# Mutating a nanobody against an Mth938-like domain

The target is an Mth938-like domain-containing protein from Alphaproteobacteria: MALDRSSPHLPRPALIDAYGDGGFRLGDLSHRGSIACLPDGVWAVPAATPDGIGEEVVALVLGSDPPVEILLIGTGLTPWTVPEALRTRLRENGIVVEAMTTGAAVRTWNMLLAERRRVGAVLIAVP

The starting binder is a nanobody (VHH): EVQLVESGGGVVQPGGSLRLSCAASGFTLSTNAMYWYRQAAGIERELIASIDDDGEIIYVDSVKGRFTISRDNSENTMYLQMNSLRAEDTGLYYCAKAKNWNFIGPVPAKEMDYWGQGTLVTVSS

This is the structural model for those sequences.
């Protein structure tokens, strides 16, 4: 299923309460699979690995209103380096990107969201 | 199978110290989020400290600065060093684990799938 900005899993940002079991918990809601957490909502992401973060995910991030200034990529359990082309594309749009494990990304997302920062996160689900 | 066994509880005077242990079997403790809960009489179990799968530690305010969570990976054991104990610290202390989930922040006891039997800590003169 293609990503559709008009069909978010949540129409507002949310803190993440748990991760694992192939998904995430956000308050009373559970989502199986990877997600994008943005200033204007939460979307399902069809990537099982960071290499699966494609143009439609990037377009989703770039289309956020309010705009994203910091993008976290939660890479799952294994190290992953942000491809230079992706980093450059995001920087040209005013976005600093950082890759880290999904757990670290979840914790950083919660902190920055609570500080009302313009943060986004693309989070690869872990088992 | 997964088992958790607490030990180290006892009777201690206010201001005293105890070290609790949580011996784990059936899984690798160092790669799993682990939790300490306590239960005072007539109250639901409350989270007091946790260590996640990345080693990040969280304490609730009432124990911060007095309790220290740690683990010994060679013994597959988690510890809770409790210093400056107060009467309100009296209760049953449990270690716990959720099956597949890593929780962040306040976690209701109902989210845990595995519990030890508990070890009693009594702080009285």
């Amino acid at each position: 299923m293609a990503l559709d900005r008009s069909s978010p899993h949540l129409p507002r940002p949310a803190l993440i309460d748990a991760y694992g079991d192939g998904g995430f918990r956000l308050g009373d809601l559970s989502h199986r699979g990877s997600i994008a957490c943005l200033p204007d909502g939460v979307w399902a992401v069809p990537a099982a690995t960071p290499d699966g973060i494609g143009e439609e995910v990037v377009a989703l991030v770039l289309g956020s209103d309010p705009p994203v200034e910091i993008l976290l990529i939660g890479t799952g359990l294994t190290p992953w380096t942000v491809p230079e082309a992706l980093r450059t594309r995001l920087r040209e749009n005013g976005i600093v990107v950082e890759a880290m494990t999904t757990g670290a990304a979840v914790r950083t997302w919660n902190m920055l969201l609570a500080e009302r920062r313009r943060v986004g996160a693309v989070l690869i689900a872990v088992p | 199978e997964v088992q958790l066994v607490e030990s180290g509880g006892g009777v201690v005077q206010p201001g005293g110290s105890l070290r609790l242990s949580c011996a784990a079997s059936g899984f690798t403790l160092s790669t799993n989020a682990m939790y300490w809960y306590r239960q005072a009489a007539g109250i639901e179990r409350e989270l007091i400290a946790s260590i996640d799968d990345d080693g990040e530690i969280i304490y609730v305010d009432s124990v911060k600065g007095r309790f220290t969570i740690s683990r010994d990976n060679s013994e597959n054991t988690m510890y809770l060093q409790m210093n400056s104990l107060r009467a309100e610290d009296t209760g049953l202390y449990y270690c716990a684990k959720a099956k597949n989930w890593n929780f962040i922040g306040p976690v209701p006891a109902k989210e845990m799938d595995y519990w030890g039997q508990g070890t009693l800590v009594t702080v009285s003169s």

The site has two main parts. Target residues D17 to R25 form two short strands joined by a turn, and the nanobody's CDR3 lies along them, pairing backbone to backbone with D17, Y19 and D21. Next to this, a target helix presents V106 to CDR3 and R107 to the acidic residues of CDR2.

Every structure and binding outcome here is a computer prediction, with nothing measured at the bench. Residues are numbered sequentially along each chain, without an antibody numbering scheme. All mutations are in the nanobody, and each variant is built on the best design so far and compared with it.

## CDR3 along the target strands

The first variant is F103R, and its predicted effect on affinity is severely detrimental. In the starting design, F103 rests against target A18 and R25. With arginine there, the model cannot place the nanobody with confidence, so there are no new contacts to inspect. A phenyl ring suits both an alanine methyl and the flat face of an arginine, and the mutation probably trades that fit for repulsion from R25.

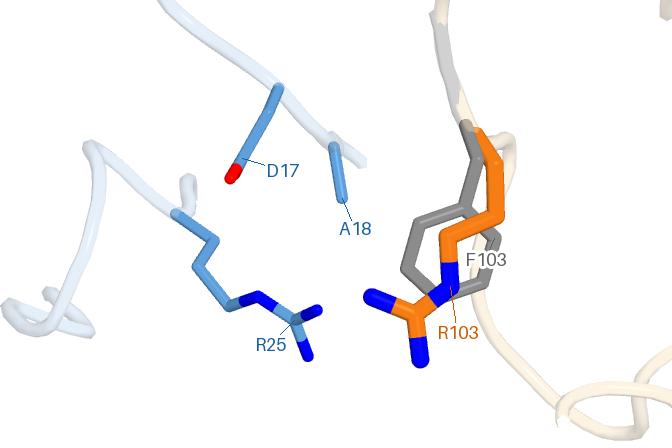
F103R beside target D17, A18 and R25, with the old side chain in gray, the new one in orange and the target residues in blue. Dashes in these pictures mark polar contacts in a single prediction; only those that persist from model to model count as bonds in the text.

The variant combining W101G and F103Y is predicted to bind far less strongly than the best design so far. W101 spreads across the target's turn and both strands, touching A18, Y19, G20, D21, G23, F24 and R25. Glycine removes the whole indole, while tyrosine adds only a hydroxyl at 103. Losing the tryptophan is the likelier cause, but the mutations come together and give no reliable complex to check.

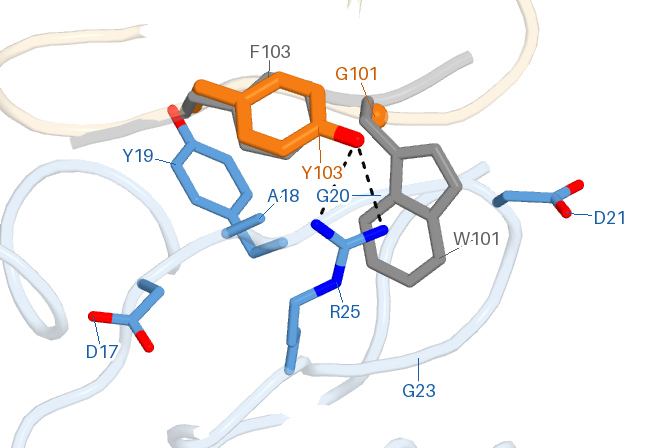
W101G and F103Y, with target D17 through D21, G23 and R25.

Applied to the best design so far, N102L strongly disfavors binding in the model. N102 pairs its backbone with that of target Y19, lies against the residue, and adds a side-chain hydrogen bond to its backbone. Leucine is similar in size but cannot make that last bond, which may be why no convincing binding mode emerges.

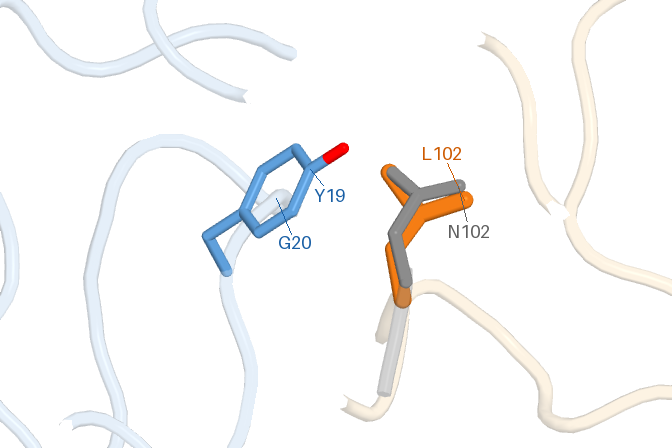
N102L next to target Y19 and G20.

The model suggests that N102G leaves affinity far lower than before, again without a trustworthy pose. Glycine could in principle keep the backbone pairing with target Y19, but it gives up the side-chain contacts and makes the loop more flexible. Together with leucine, this points to a need for a hydrogen-bonding side chain at 102.

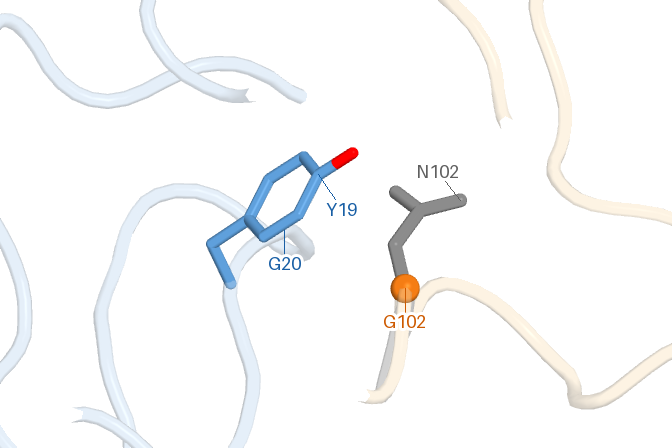
N102G next to target Y19 and G20.

For F103R together with I104L, the expected effect on affinity is heavily detrimental. I104 bridges the two parts of the site, making a backbone hydrogen bond to target D17 while its side chain sits against Y19 and V106. The variant's placement is too uncertain to show what leucine does. Since F103R alone already causes a large loss, we learn little about position 104.

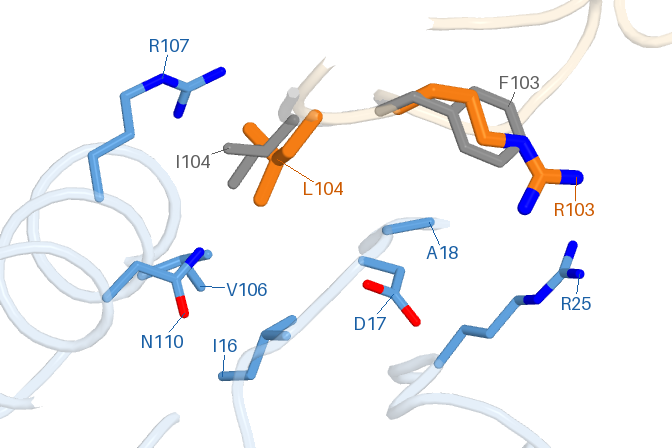
F103R and I104L among target I16, D17, A18, R25, V106, R107 and N110.

With D54Q and W101N, the nanobody is computed to bind less strongly than the best design so far. D54, in CDR2, lies against target R107 and forms a salt bridge with it. Glutamine lacks the charge for that bridge, and asparagine at 101 is too small to cover the turn as tryptophan does. Either could explain the drop, and no dependable structure is available to separate them.

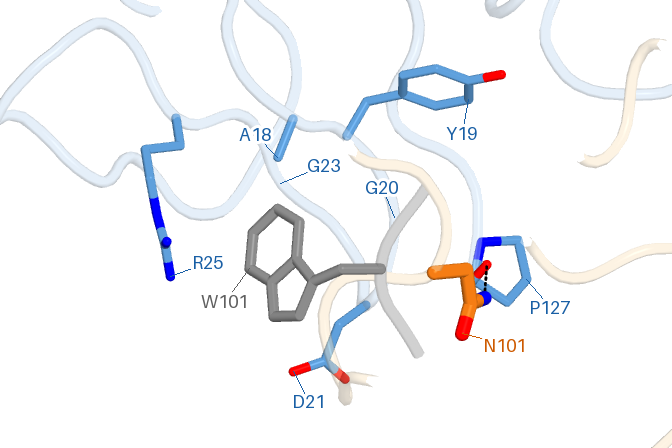
W101N with target A18 through D21, G23, R25 and P127.

## Around target R25

F103I, applied to the best design so far, is predicted to disfavor binding, though less severely than arginine at this position. Isoleucine remains hydrophobic, yet the model finds no well-defined complex. Its side chain branches right beside the backbone and may not reach across target A18 and R25 as the ring does.

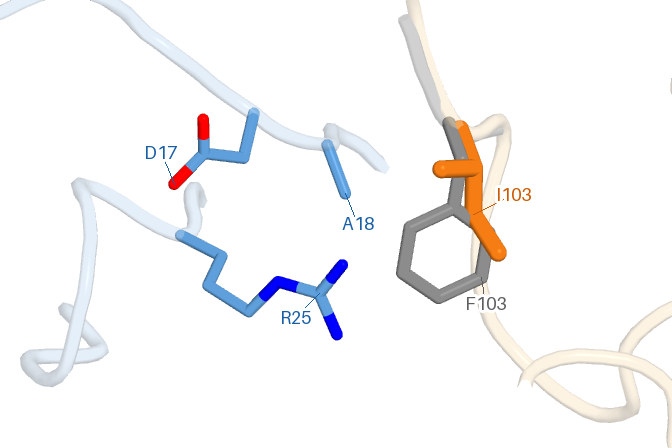
F103I facing target D17, A18 and R25.

According to the model, F103E leaves affinity much lower than before. A glutamate near target R25 might seem to offer a salt bridge, but no credible pose supports one. With both charges faring worse than isoleucine, the reasonable inference is that position 103 supplies nonpolar cover for A18 and R25.

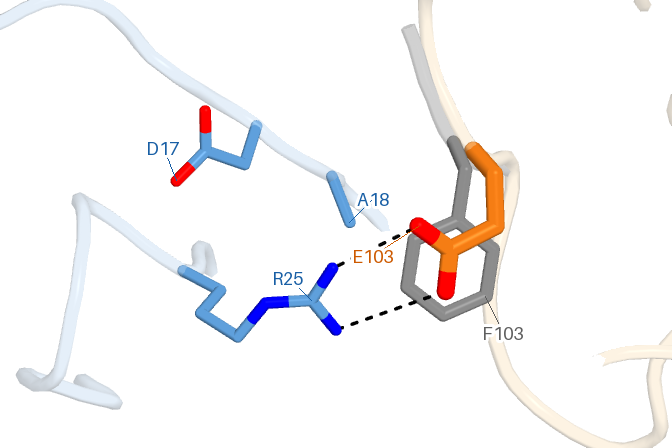
F103E facing target D17, A18 and R25.

The modelled effect of E111D on affinity is detrimental. E111, further along CDR3, forms a salt bridge with target R25. Aspartate keeps the charge but is one methylene shorter, so it may fall short of its partner, although the bound geometry is too uncertain to confirm this. The starting sequence is still the best design so far.

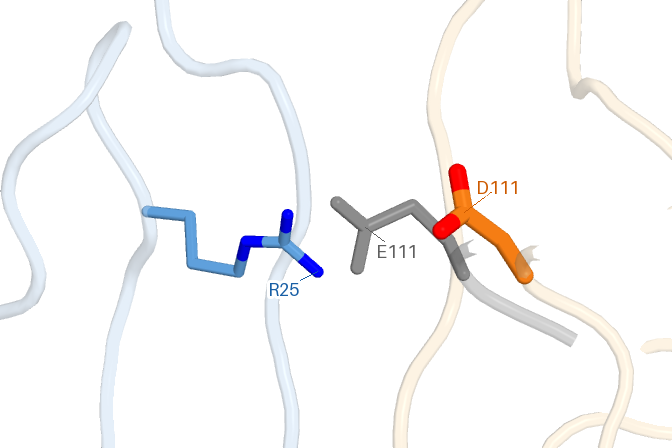
E111D opposite target R25.

## CDR2, target Y19 and the helix

The variant carrying D53S and E56A is predicted to bind far more strongly than the best design so far. Serine keeps the hydrogen bond that D53 makes to target Y19. Alanine settles against target R107, which E56 only grazes. Nearby, nanobody D52 gains a hydrogen bond and close contact with Y19, while D54 stops lying against R107 but keeps its salt bridge.

One reading is that the original loop crowds too many carboxylates around one arginine, and that smaller neutral residues let it seat better. Neither mutation is tested alone, so the credit belongs to the pair, and both are carried forward.

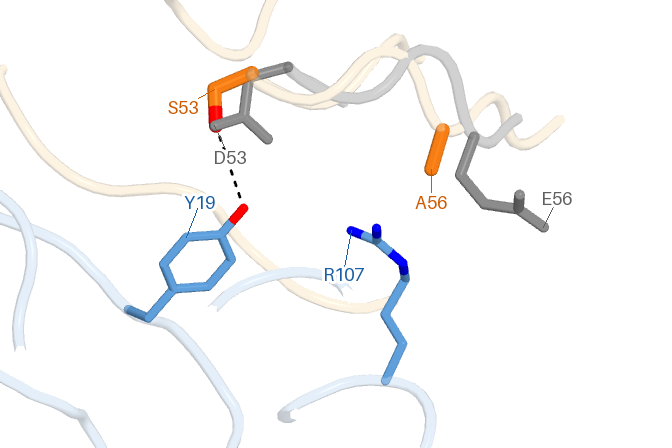
D53S and E56A with target Y19 and R107.

Adding D52W and A56Q to this new best design strongly disfavors predicted binding. D52 links target Y19 and R107 through a hydrogen bond and a salt bridge, and A56 fits against R107. Both replacements are bulkier, and tryptophan also removes the charge. Crowding and a lost salt bridge are plausible causes, but the model settles on no clear arrangement.

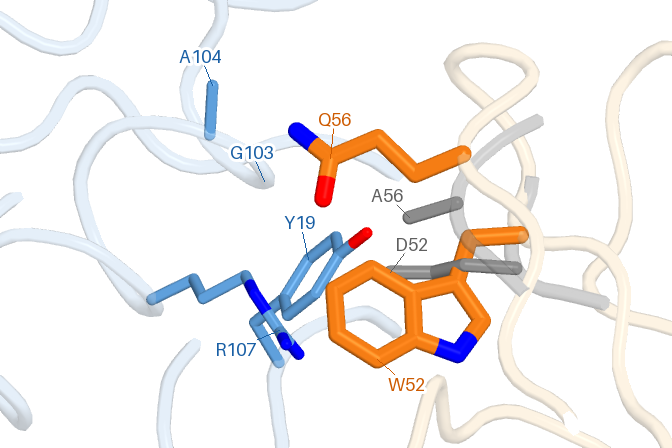
D52W and A56Q near target Y19, G103, A104 and R107.

The model indicates that D54N with I104L leaves affinity far lower than before. N54 loses the salt bridge to target R107 and only brushes T101, G103 and A104, while nanobody D52 loses its hold on Y19. L104 keeps the contacts of isoleucine and adds target A18 and R107. The visible losses are in CDR2, which suggests that the charge at 54 matters, though leucine may share the blame.

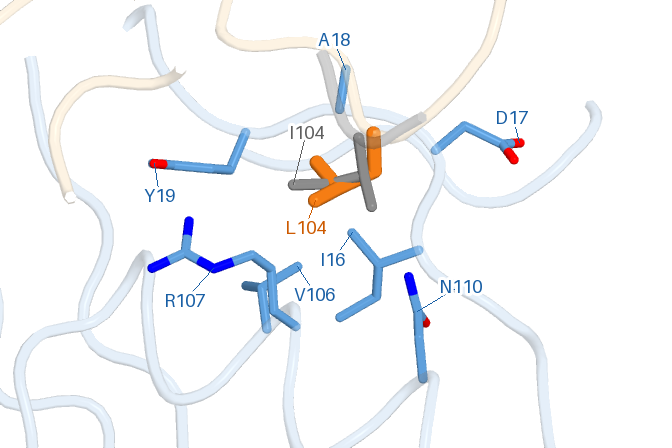
I104L among target I16 through Y19, V106, R107 and N110.

For D54E paired with W101F, the computed effect on affinity is sharply detrimental. E54 hydrogen bonds to target T101 and touches G103 but no longer bridges to R107, so keeping the charge does not preserve the interaction. F101 still covers target A18, Y19 and G20 but gives up D21, G23, F24 and R25. Nanobody D52 again loses Y19, and N100 loses a hydrogen bond to target D21. Both conservative swaps shed contacts, and the cost cannot be divided between them.

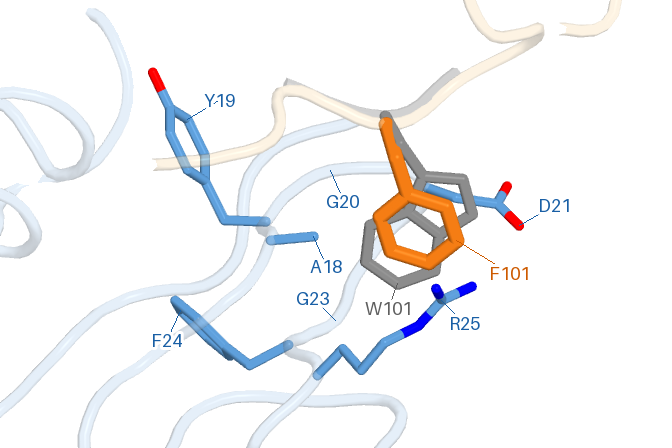
W101F over target A18 through D21 and G23 through R25.

## CDR3 between the strands and the helix

The N102H variant is expected to bind more strongly than the best design so far. Histidine keeps the backbone pairing and close contact with target Y19, and its side chain hydrogen bonds to the tyrosine in place of asparagine's bond to the backbone. Elsewhere, nanobody D54 gains a hydrogen bond to target T101, and D52 packs less closely with Y19. Unlike leucine or glycine, histidine offers a polar group, which probably explains why it is accepted, and its ring may fit the surface better. N102H is carried forward.

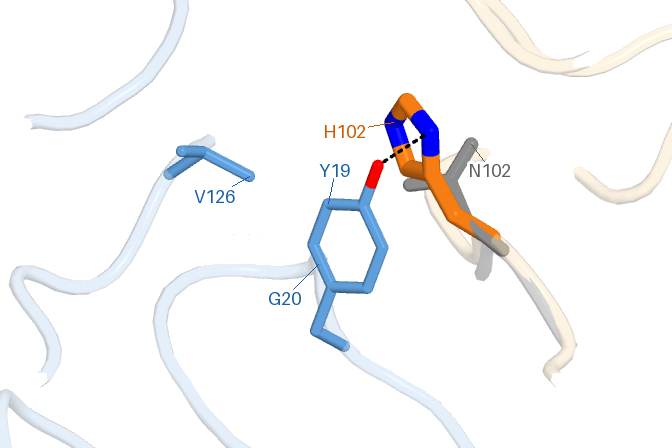
N102H with target Y19, G20 and V126.

Applied together to that design, I104M and P106I favor binding in the prediction. M104 makes the same backbone bond to target D17 as isoleucine and touches the same residues: D17, Y19, V106 and R107. Nanobody position 106 has no consistent target contact as either proline or isoleucine. The contacts therefore do not explain the gain. Methionine may fit more comfortably, or losing proline may relax the loop. Both mutations are kept.

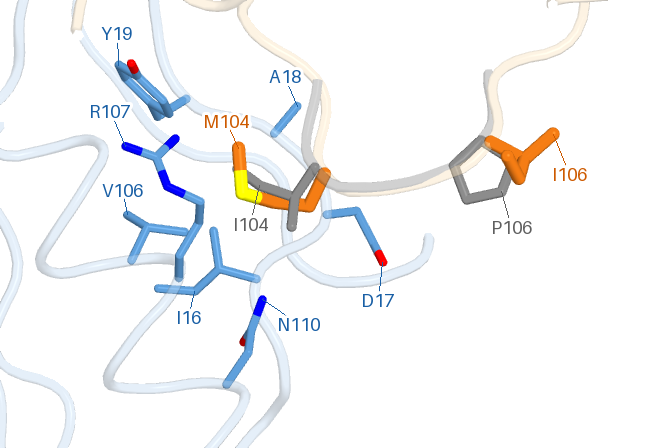
I104M and P106I, with target I16 through Y19, V106, R107 and N110.

The model suggests that F103L leaves affinity about where it was. Leucine only skims target D17, A18 and R25, whereas phenylalanine sits firmly on the latter two, and nanobody N100 loses contact with target P127. An aromatic ring thus seems dispensable in this design. Leucine may fare better than isoleucine because it branches further from the backbone, or because the surrounding interface has since improved. F103 stays.

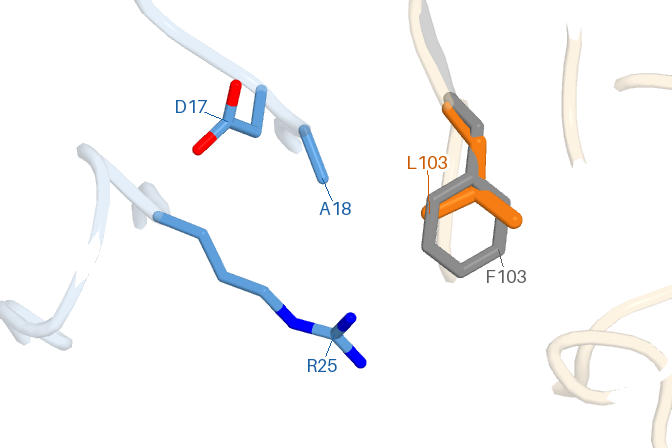
F103L facing target D17, A18 and R25.

## The whole interface

The best design overall carries D53S, E56A, N102H, I104M and P106I. It has a confidently modelled interface and is predicted to bind far better than the start.

Its sequence is: EVQLVESGGGVVQPGGSLRLSCAASGFTLSTNAMYWYRQAAGIERELIASIDSDGAIIYVDSVKGRFTISRDNSENTMYLQMNSLRAEDTGLYYCAKAKNWHFMGIVPAKEMDYWGQGTLVTVSS

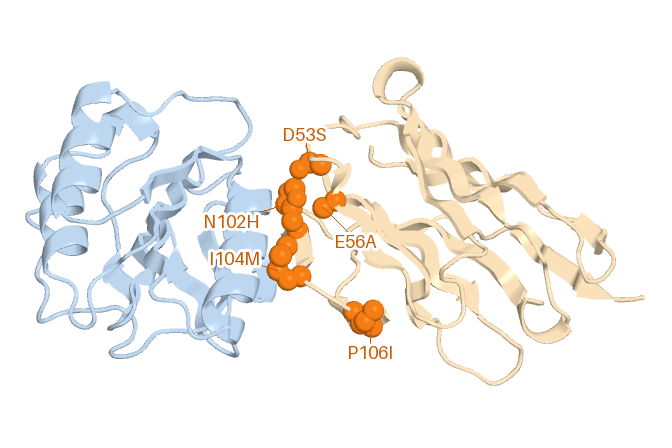
The final complex, with the target in pale blue, the nanobody in pale orange and the side chains that differ from the start as orange spheres.

Against this target, the predictions favor a CDR3 whose positions 100, 102 and 104 pair with the backbone of target D21, Y19 and D17. They favor a hydrogen-bonding side chain at 102, preferably histidine, phenylalanine or leucine at 103, and the full reach of glutamate at 111 for target R25. Tryptophan at 101 over the turn and methionine at 104, accompanied by isoleucine at 106, also look preferable, though that evidence comes from paired mutations.

In CDR2, where all the evidence is paired too, the predictions favor aspartates at 52 and 54 to hold target R107, with small neutral residues at 53 and 56. They argue against a charge or isoleucine at 103, leucine or glycine at 102 and a shorter acid at 111. More tentatively, they also argue against shrinking W101, replacing D54 or adding bulk at 52 and 56.